User: The target is a bacterial DUF4177 domain-containing protein: MGANAMQLLEECIERLRKDRLTEAHLRDLGSVIMTDNAKQQHLLYLQTATTAVTSEVIGMLMVKDGAVSDGPFDYADWPYKTVLDAINEGWRVIRFPVQLPVGHTQDTHITCEFILEKWE
The starting design is a 64-residue minibinder: HTVYPRGNLKPPDENHRRFLYLAAEGEELSTFFVTVPVDPDSTADDVRARARREVLAMLEEAAQ

Modelled complex:
């Protein structure tokens, strides 16, 4: 239950104690709870230079609102420059890149990829 | 041939854009990195469309 719903619940309890609780107060609380339960999953794919969450993001794809977007056209406008930036904005990593064995080269064009989720 | 956009990539310079595509042909799945030039008059959609066409052309050439 979100912080706003907890605040309204506490207000409802206070009003109940004073014999001032109304149907409207309960409906307001219910509305906030239902909005919270309507959250949808968003996905963020971030390609990075290394497996470290602090390394530079070099590719992106976002899945949000039933649509796929490869983000802003200009790199300077991309929302996250590291995976850690995305984590600090509420994204949760659900897939970490596979760590390469010792001696494996980075000659391929394929880089490390993180998959993150957010519910809103 | 089915081609799926897979990502926007950091470009090598201001005059290019780079994209990642996945392509499926039968049981084979291939990854394509495509770098295309950006003309001053091109829209973002024009550039993306050109990149997709390049991937399709590479697939057709490989398929014979």
């Amino acid at each position: 239950m979100g912080a706003n719903a907890m605040q309204l619940l506490e207000e409802c309890i206070e009003r109940l104690r004073k014999d001032r609780l109304t149907e409207a107060h309960l409906r307001d609380l219910g509305s906030v709870i239902m909005t919270d339960n309507a959250k949808q999953q968003h996905l963020l794919y971030l390609q990075t230079a290394t497996t470290a969450v602090t390394s530079e993001v070099i590719g992106m794809l976002m899945v949000k609102d039933g649509a796929v977007s490869d983000g802003p056209f200009d790199y300077a406008d991309w929302p996250y420059k590291t995976v850690l930036d995305a984590i600090n904005e509420g994204w949760r990593v659900i897939r970490f890149p596979v760590q390469l064995p010792v001696g494996h080269t980075q000659d391929t064009h394929i880089t490390c990829e993180f998959i993150l989720e957010k519910w809103e | 041939h089915t081609v799926y956009p897979r990502g926007n990539l950091k470009p090598p310079d201001e005059n290019h854009r780079r994209f990642l595509y996945l392509a499926a042909e039968g049981e084979e799945l291939s990854t394509f990195f495509v770098t295309v030039p950006v003309d001053p008059d091109s829209t973002a959609d024009d550039v993306r469309a050109r990149a997709r066409r390049e991937v399709l052309a590479m697939l057709e050439e490989a398929a014979q």
How does it sit?

Model: All structures and outcomes here are computed, not measured. The binder's first strand and following loop run along a target strand, with Asn8 and Lys10 making backbone hydrogen bonds to target Met60 and Ile58. Binder Arg6, Lys10, Arg17 and Arg48 form salt bridges with target Glu113, Glu56, Asp74 and Asp70, respectively. The binder's helix rests against target Phe73, and its third strand against target Ile110.

User: With that as the template, what does Gly7→Met + Phe19→Arg do to the binder?

Model: Computed binding drops sharply, and no reliable pose emerges. Both original residues only graze the target near Asp70, so crowding or a misplaced charge is just a guess.

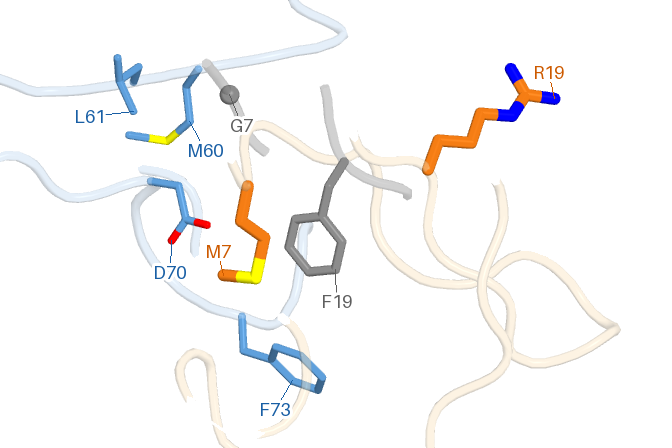
Gly7→Met + Phe19→Arg overlaid on the template's pose near Met60, Leu61, Asp70 and Phe73, with old side chains gray, new ones orange and target residues blue. Only one of the repeated predictions is pictured each time, with dashes for its possible hydrogen bonds; the text counts only contacts that most of the models share.

User: And Phe33→Tyr + Arg48→Val?

Model: Computed binding goes down. On the third strand, Tyr33 shifts from target Ile110 toward Thr108. In the helix, Val48 gives up arginine's salt bridge to target Asp70 and hydrogen bond to Gly71, plausibly the greater loss.

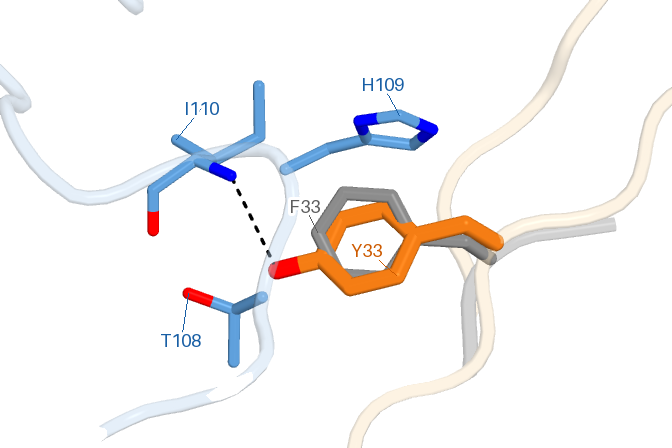
Phe33→Tyr beside target Thr108, His109 and Ile110.

User: What about Arg17→Ala + Arg48→Met?

Model: Computed binding falls steeply, leaving the pose uncertain. Neither replacement can pair with target Asp74 or Asp70, suggesting that this acidic loop needs positive partners.

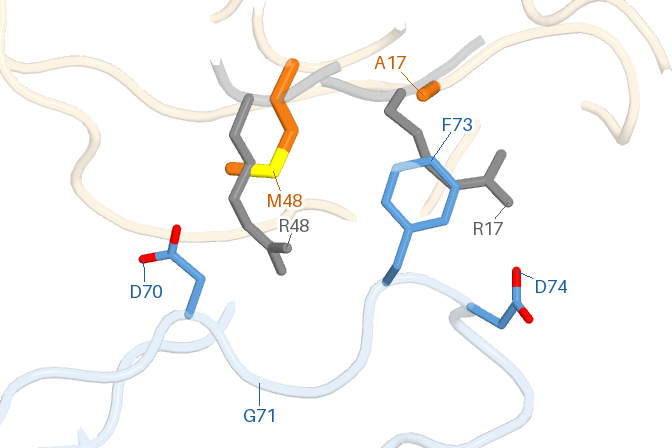
Arg17→Ala + Arg48→Met near target Asp70, Phe73 and Asp74.

User: Lys10→Glu + Phe33→Asn?

Model: This lowers computed binding. Glu10 keeps the backbone bond to target Ile58 but puts a negative charge beside Glu56, while Asn33 lets go of target His109 and Ile110. Either could be responsible.

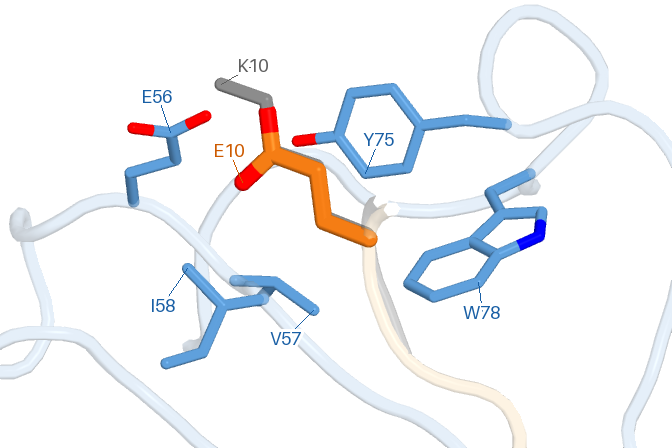
Lys10→Glu near target Glu56, Ile58 and Tyr75.

User: How does Asn8→Leu + Leu9→His + Val47→Ile + Arg48→Leu fare?

Model: Computed binding goes far down, with no dependable pose. Leucines cannot supply the side-chain hydrogen bonds that Asn8 and Arg48 offer the target's Asp70 loop, though the swaps cannot be judged separately.

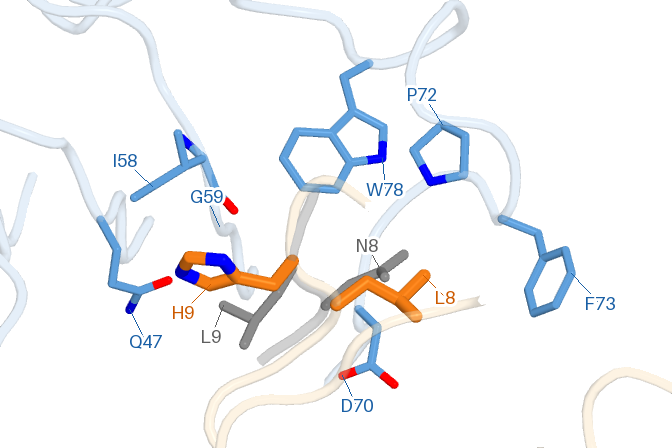
Asn8→Leu + Leu9→His near target Ile58, Asp70 and Trp78.

User: Arg6→Met + Leu9→Asp + Lys10→Gln + Arg48→Phe?

Model: The result is a large fall in computed binding and an unresolved pose. Removing the partners of target Glu113, Glu56 and Asp70 while adding an acid probably suits this negative surface poorly.

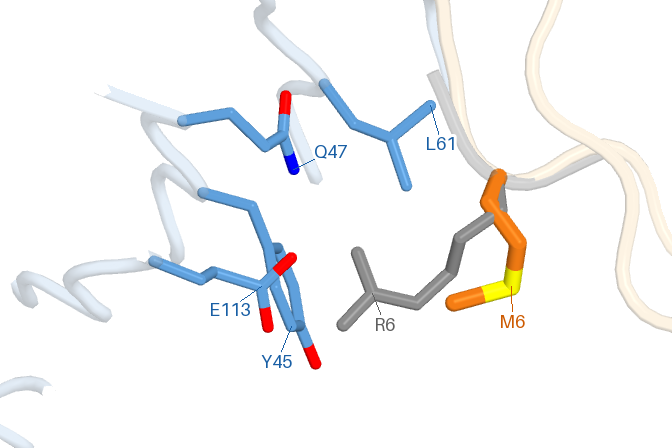
Arg6→Met overlaid on the template's pose near target Tyr45 and Glu113.

User: What happens with Pro5→Leu + Gly7→Ser?

Model: Computed binding goes up, making this the template. Pro5 has no lasting contact, whereas Leu5 lies against target Leu61 and Asp70. Ser7 adds a hydrogen bond to target Gln47. Both residues also favor strands more than their predecessors, so either may help.

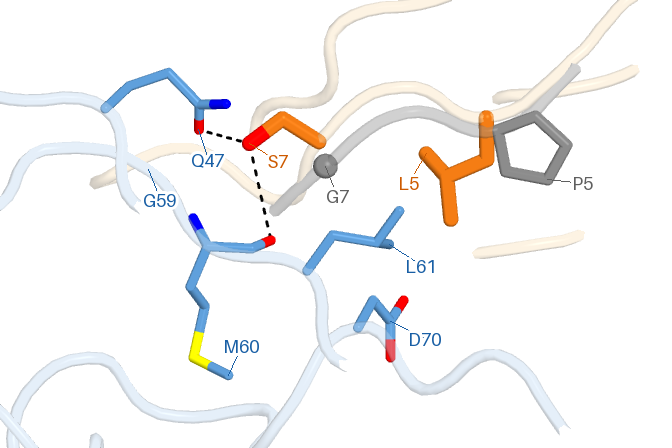
Pro5→Leu + Gly7→Ser beside target Gln47, Leu61 and Asp70.

User: Arg6→Asn + Asn8→Leu + Leu9→Met + Phe33→Glu?

Model: Down goes computed binding. Asn6 loses the salt bridge to target Glu113, and Leu8 keeps the backbone pairing with target Met60 but not the bond to Asp70. Met9 moves toward target Gly59, and Glu33 only brushes His109. The cost may be shared.

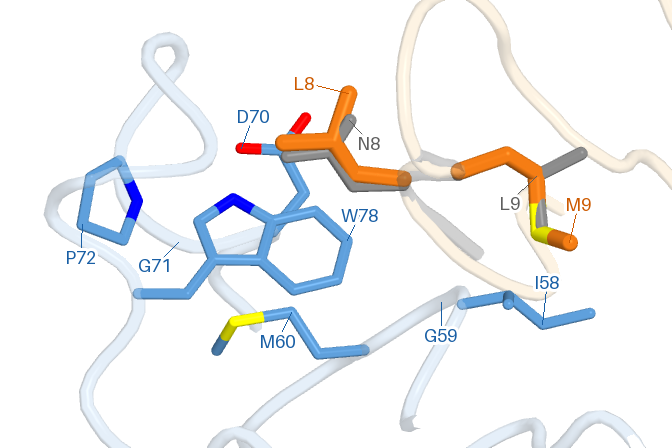
Asn8→Leu + Leu9→Met near target Gly59, Met60 and Asp70.

User: Leu9→Phe alone?

Model: Computed binding holds steady, so Leu9 stays. The ring trades leucine's contact with target Ile110 for Gln47, Ile58 and Gly59, apparently an even exchange.

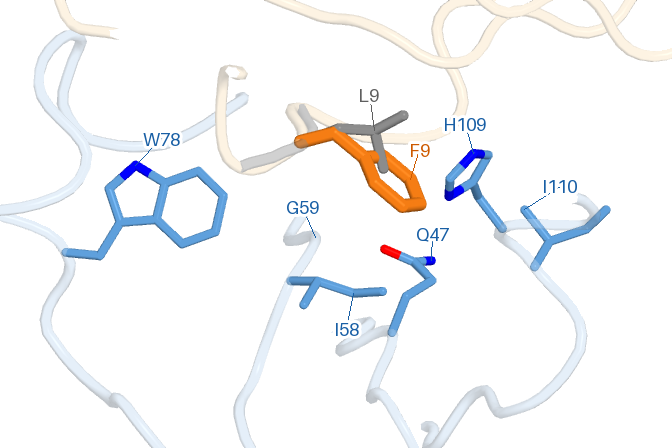
Leu9→Phe among target Gln47, Ile58, Gly59 and Ile110.

User: And Arg17→Phe?

Model: Computed binding declines. This second-strand position still touches target Phe73, but loses the hydrogen bond to its backbone and the salt bridge to Asp74. Packing alone seems unable to replace arginine's polar contacts.

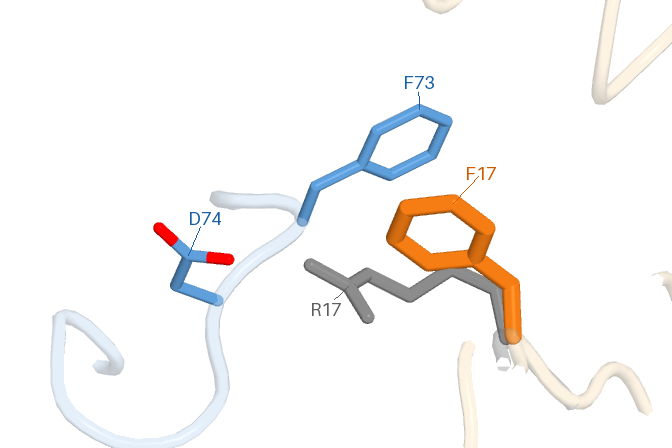
Arg17→Phe beside target Phe73 and Asp74.

User: Thr31→Ser + Phe33→Tyr?

Model: There is little change in computed binding, and the template stands. Ser31 sheds a marginal contact with target His109, while Tyr33 keeps the ring's packing and bonds to target Ile110's backbone. That tolerance points toward Val48 as the earlier problem in Phe33→Tyr + Arg48→Val.

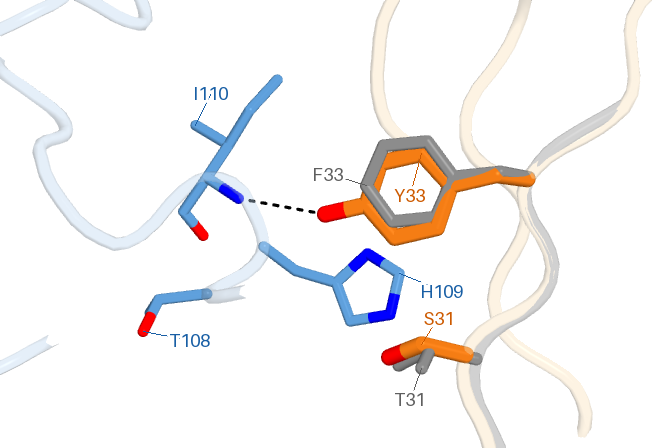
Thr31→Ser + Phe33→Tyr near target His109 and Ile110.

User: What does Leu5→Trp do?

Model: It sends computed binding sharply down. Trp5 still meets target Leu61 and Asp70 and also reaches Ser69, but binder Arg48 stops packing against Asp70. The bulky ring may disturb that neighboring interaction.

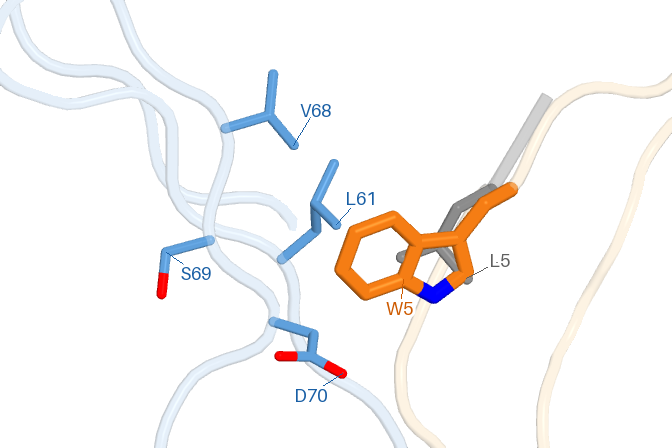
Leu5→Trp near target Leu61, Ser69 and Asp70.

User: Leu9→Met + Phe19→Trp + Thr31→Ser + Leu59→Ala?

Model: Computed binding rises, and this becomes the template. Where Phe19 only skims target Asp70, Trp19 hydrogen-bonds to it and rests on Phe73, as suits an aromatic ring with an NH. Met9 moves from target Ile110 to Gly59, while binder Ser31 and Ala59 make no lasting contact. Trp19 is the likeliest contributor, but is not tested alone.

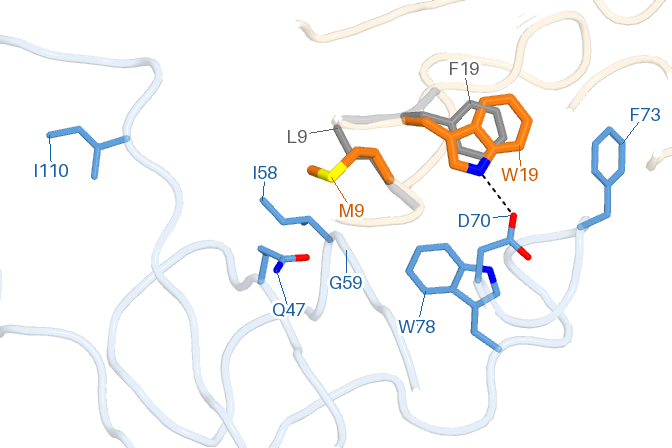
Leu9→Met + Phe19→Trp near target Gly59, Asp70 and Phe73.

User: His1→Pro?

Model: Computed binding goes up, so Pro1 joins the template. Neither residue holds onto the target from the binder's tip, and the contacts leave the gain unexplained.

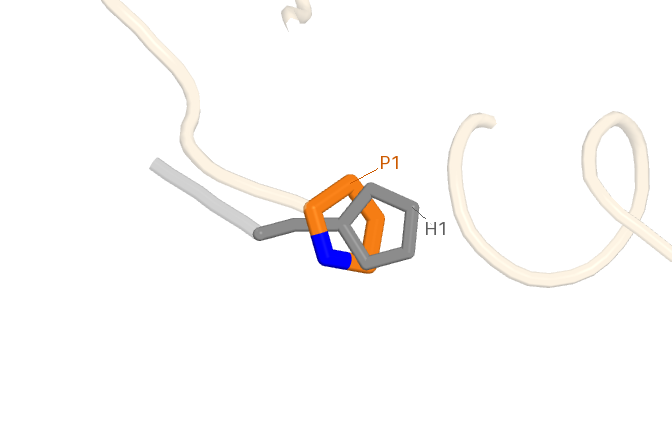
His1→Pro, with no target residue close enough to draw.

User: Asn8→Gln + Trp19→Leu + Leu20→Ser + Arg48→Tyr?

Model: Computed binding plunges. Gln8 preserves asparagine's hydrogen bonds, but Leu19 loses target Asp70 and Phe73, and Ser20 loses target Ile110. Tyr48 hydrogen-bonds to Asp70 without arginine's charge. These losses probably add up.

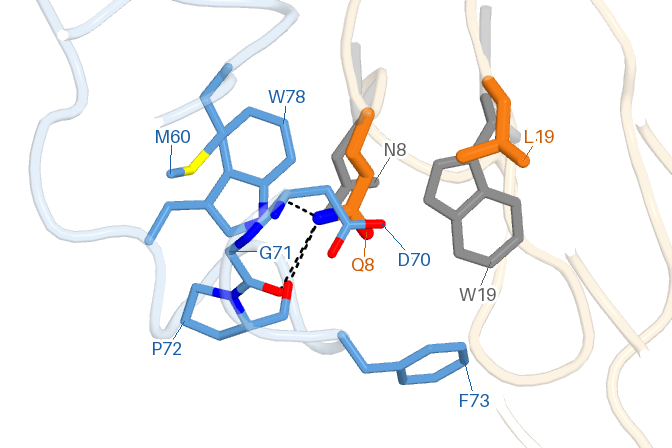
Asn8→Gln + Trp19→Leu near target Met60, Asp70 and Phe73.

User: How about Met9→Leu + Arg17→Val + Ser31→Gln + Phe33→Ser?

Model: Computed binding slips below the template's. Val17 touches target Phe73 without bridging to Asp74, echoing Phe17. Ser33 abandons target Thr108 and Ile110, Leu9 makes only glancing contact, and Gln31 stays unengaged.

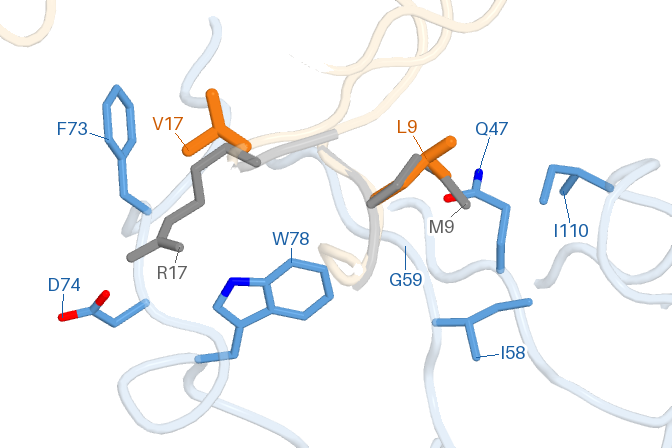
Met9→Leu + Arg17→Val near target Gly59, Phe73 and Asp74.

User: Ser7→Tyr + Asn8→Ser + Phe33→Tyr + Ala44→Ser?

Model: A steep drop in computed binding follows. Tyr7 forfeits the bond to target Gln47, and Ser8 bonds to target Met60 but no longer reaches Asp70 or Pro72. Ser44 loosens from target Phe73, and Tyr33 shifts to His109. Weaker strand anchoring is one plausible cause.

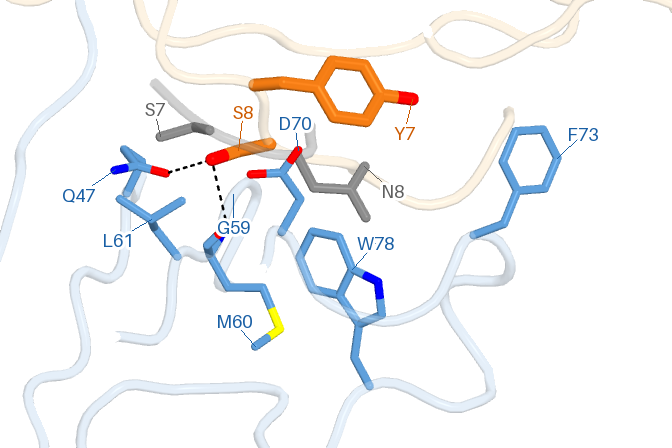
Ser7→Tyr + Asn8→Ser near target Gln47, Met60 and Asp70.

User: Asn8→Tyr + Phe33→Tyr + Val38→Phe + Val47→Met?

Model: Computed binding goes down heavily. Tyr8 trades bonds to the backbone of target Asp70 and Pro72 for one to Phe73, and binder Arg48 loses its bond to target Gly71. Phe38 and Met47 still touch Phe73, while Tyr33 moves to target His109. The added bulk may crowd the Phe73 loop.

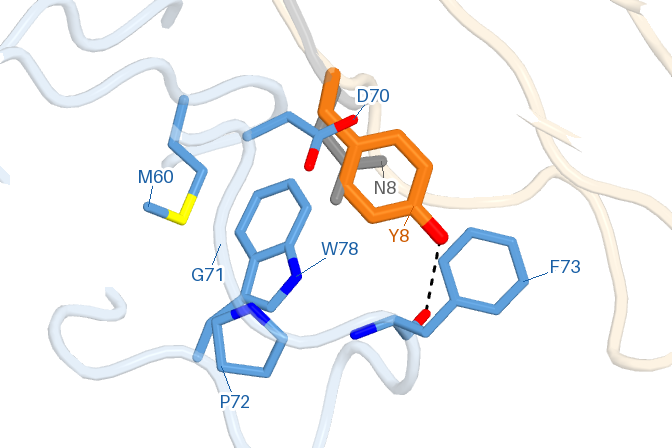
Asn8→Tyr near target Asp70, Pro72, Phe73 and Trp78.

User: Arg6→Lys?

Model: Computed binding is essentially unchanged, so Arg6 remains. Lysine keeps the salt bridge to target Glu113, suggesting that either positive side chain serves.

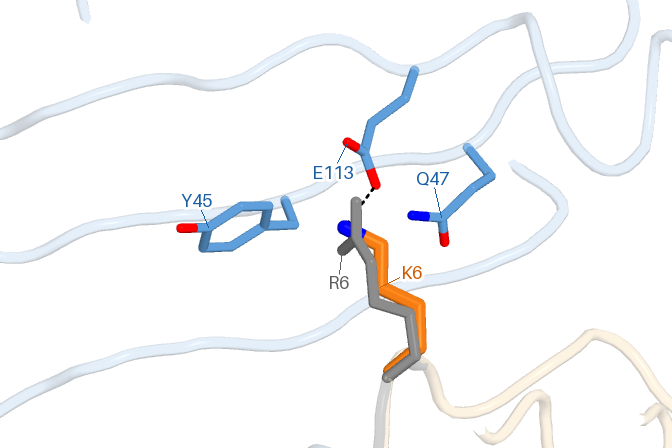
Arg6→Lys near target Tyr45, Gln47 and Glu113.

User: Which design comes out best?

Model: The one carrying His1→Pro + Pro5→Leu + Gly7→Ser + Leu9→Met + Phe19→Trp + Thr31→Ser + Leu59→Ala. Its computed binding is far above the start's, and its interface is predicted with confidence.
Its sequence is: PTVYLRSNMKPPDENHRRWLYLAAEGEELSSFFVTVPVDPDSTADDVRARARREVLAMAEEAAQ

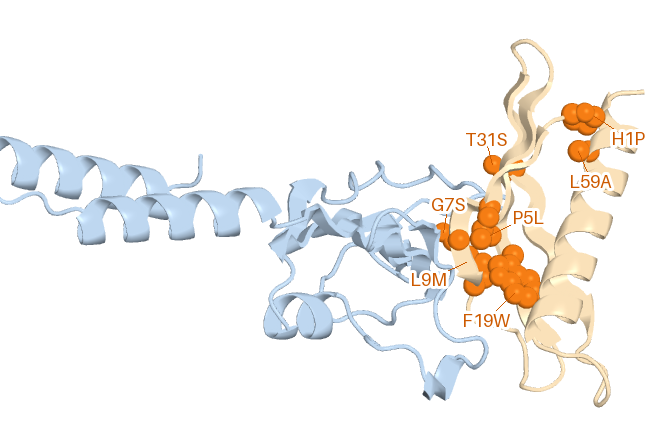
The final complex, with the target pale blue, the binder pale orange and changed side chains as orange spheres.

User: So what does this target want from a binder?

Model: The predictions favor a strand paired with target Ile58 and Met60. Along it, they favor a medium hydrophobic residue at binder position 5, a small hydrogen bonder at 7, asparagine at 8 and a hydrophobic residue at 9.

They also favor positive charges at binder positions 6, 10, 17 and 48, facing target Glu113, Glu56, Asp74 and Asp70. Binder Trp19, Val38, Ala44 and Val47 gather around target Phe73, while Leu20 and an aromatic residue at 33 cover target Ile110.

They disfavor removing those charges, adding acids, and putting bulky residues at binder positions 5, 7 or 8. Arg17's value and the cost of Trp5 rest on single swaps, while most other preferences are inferred from combinations.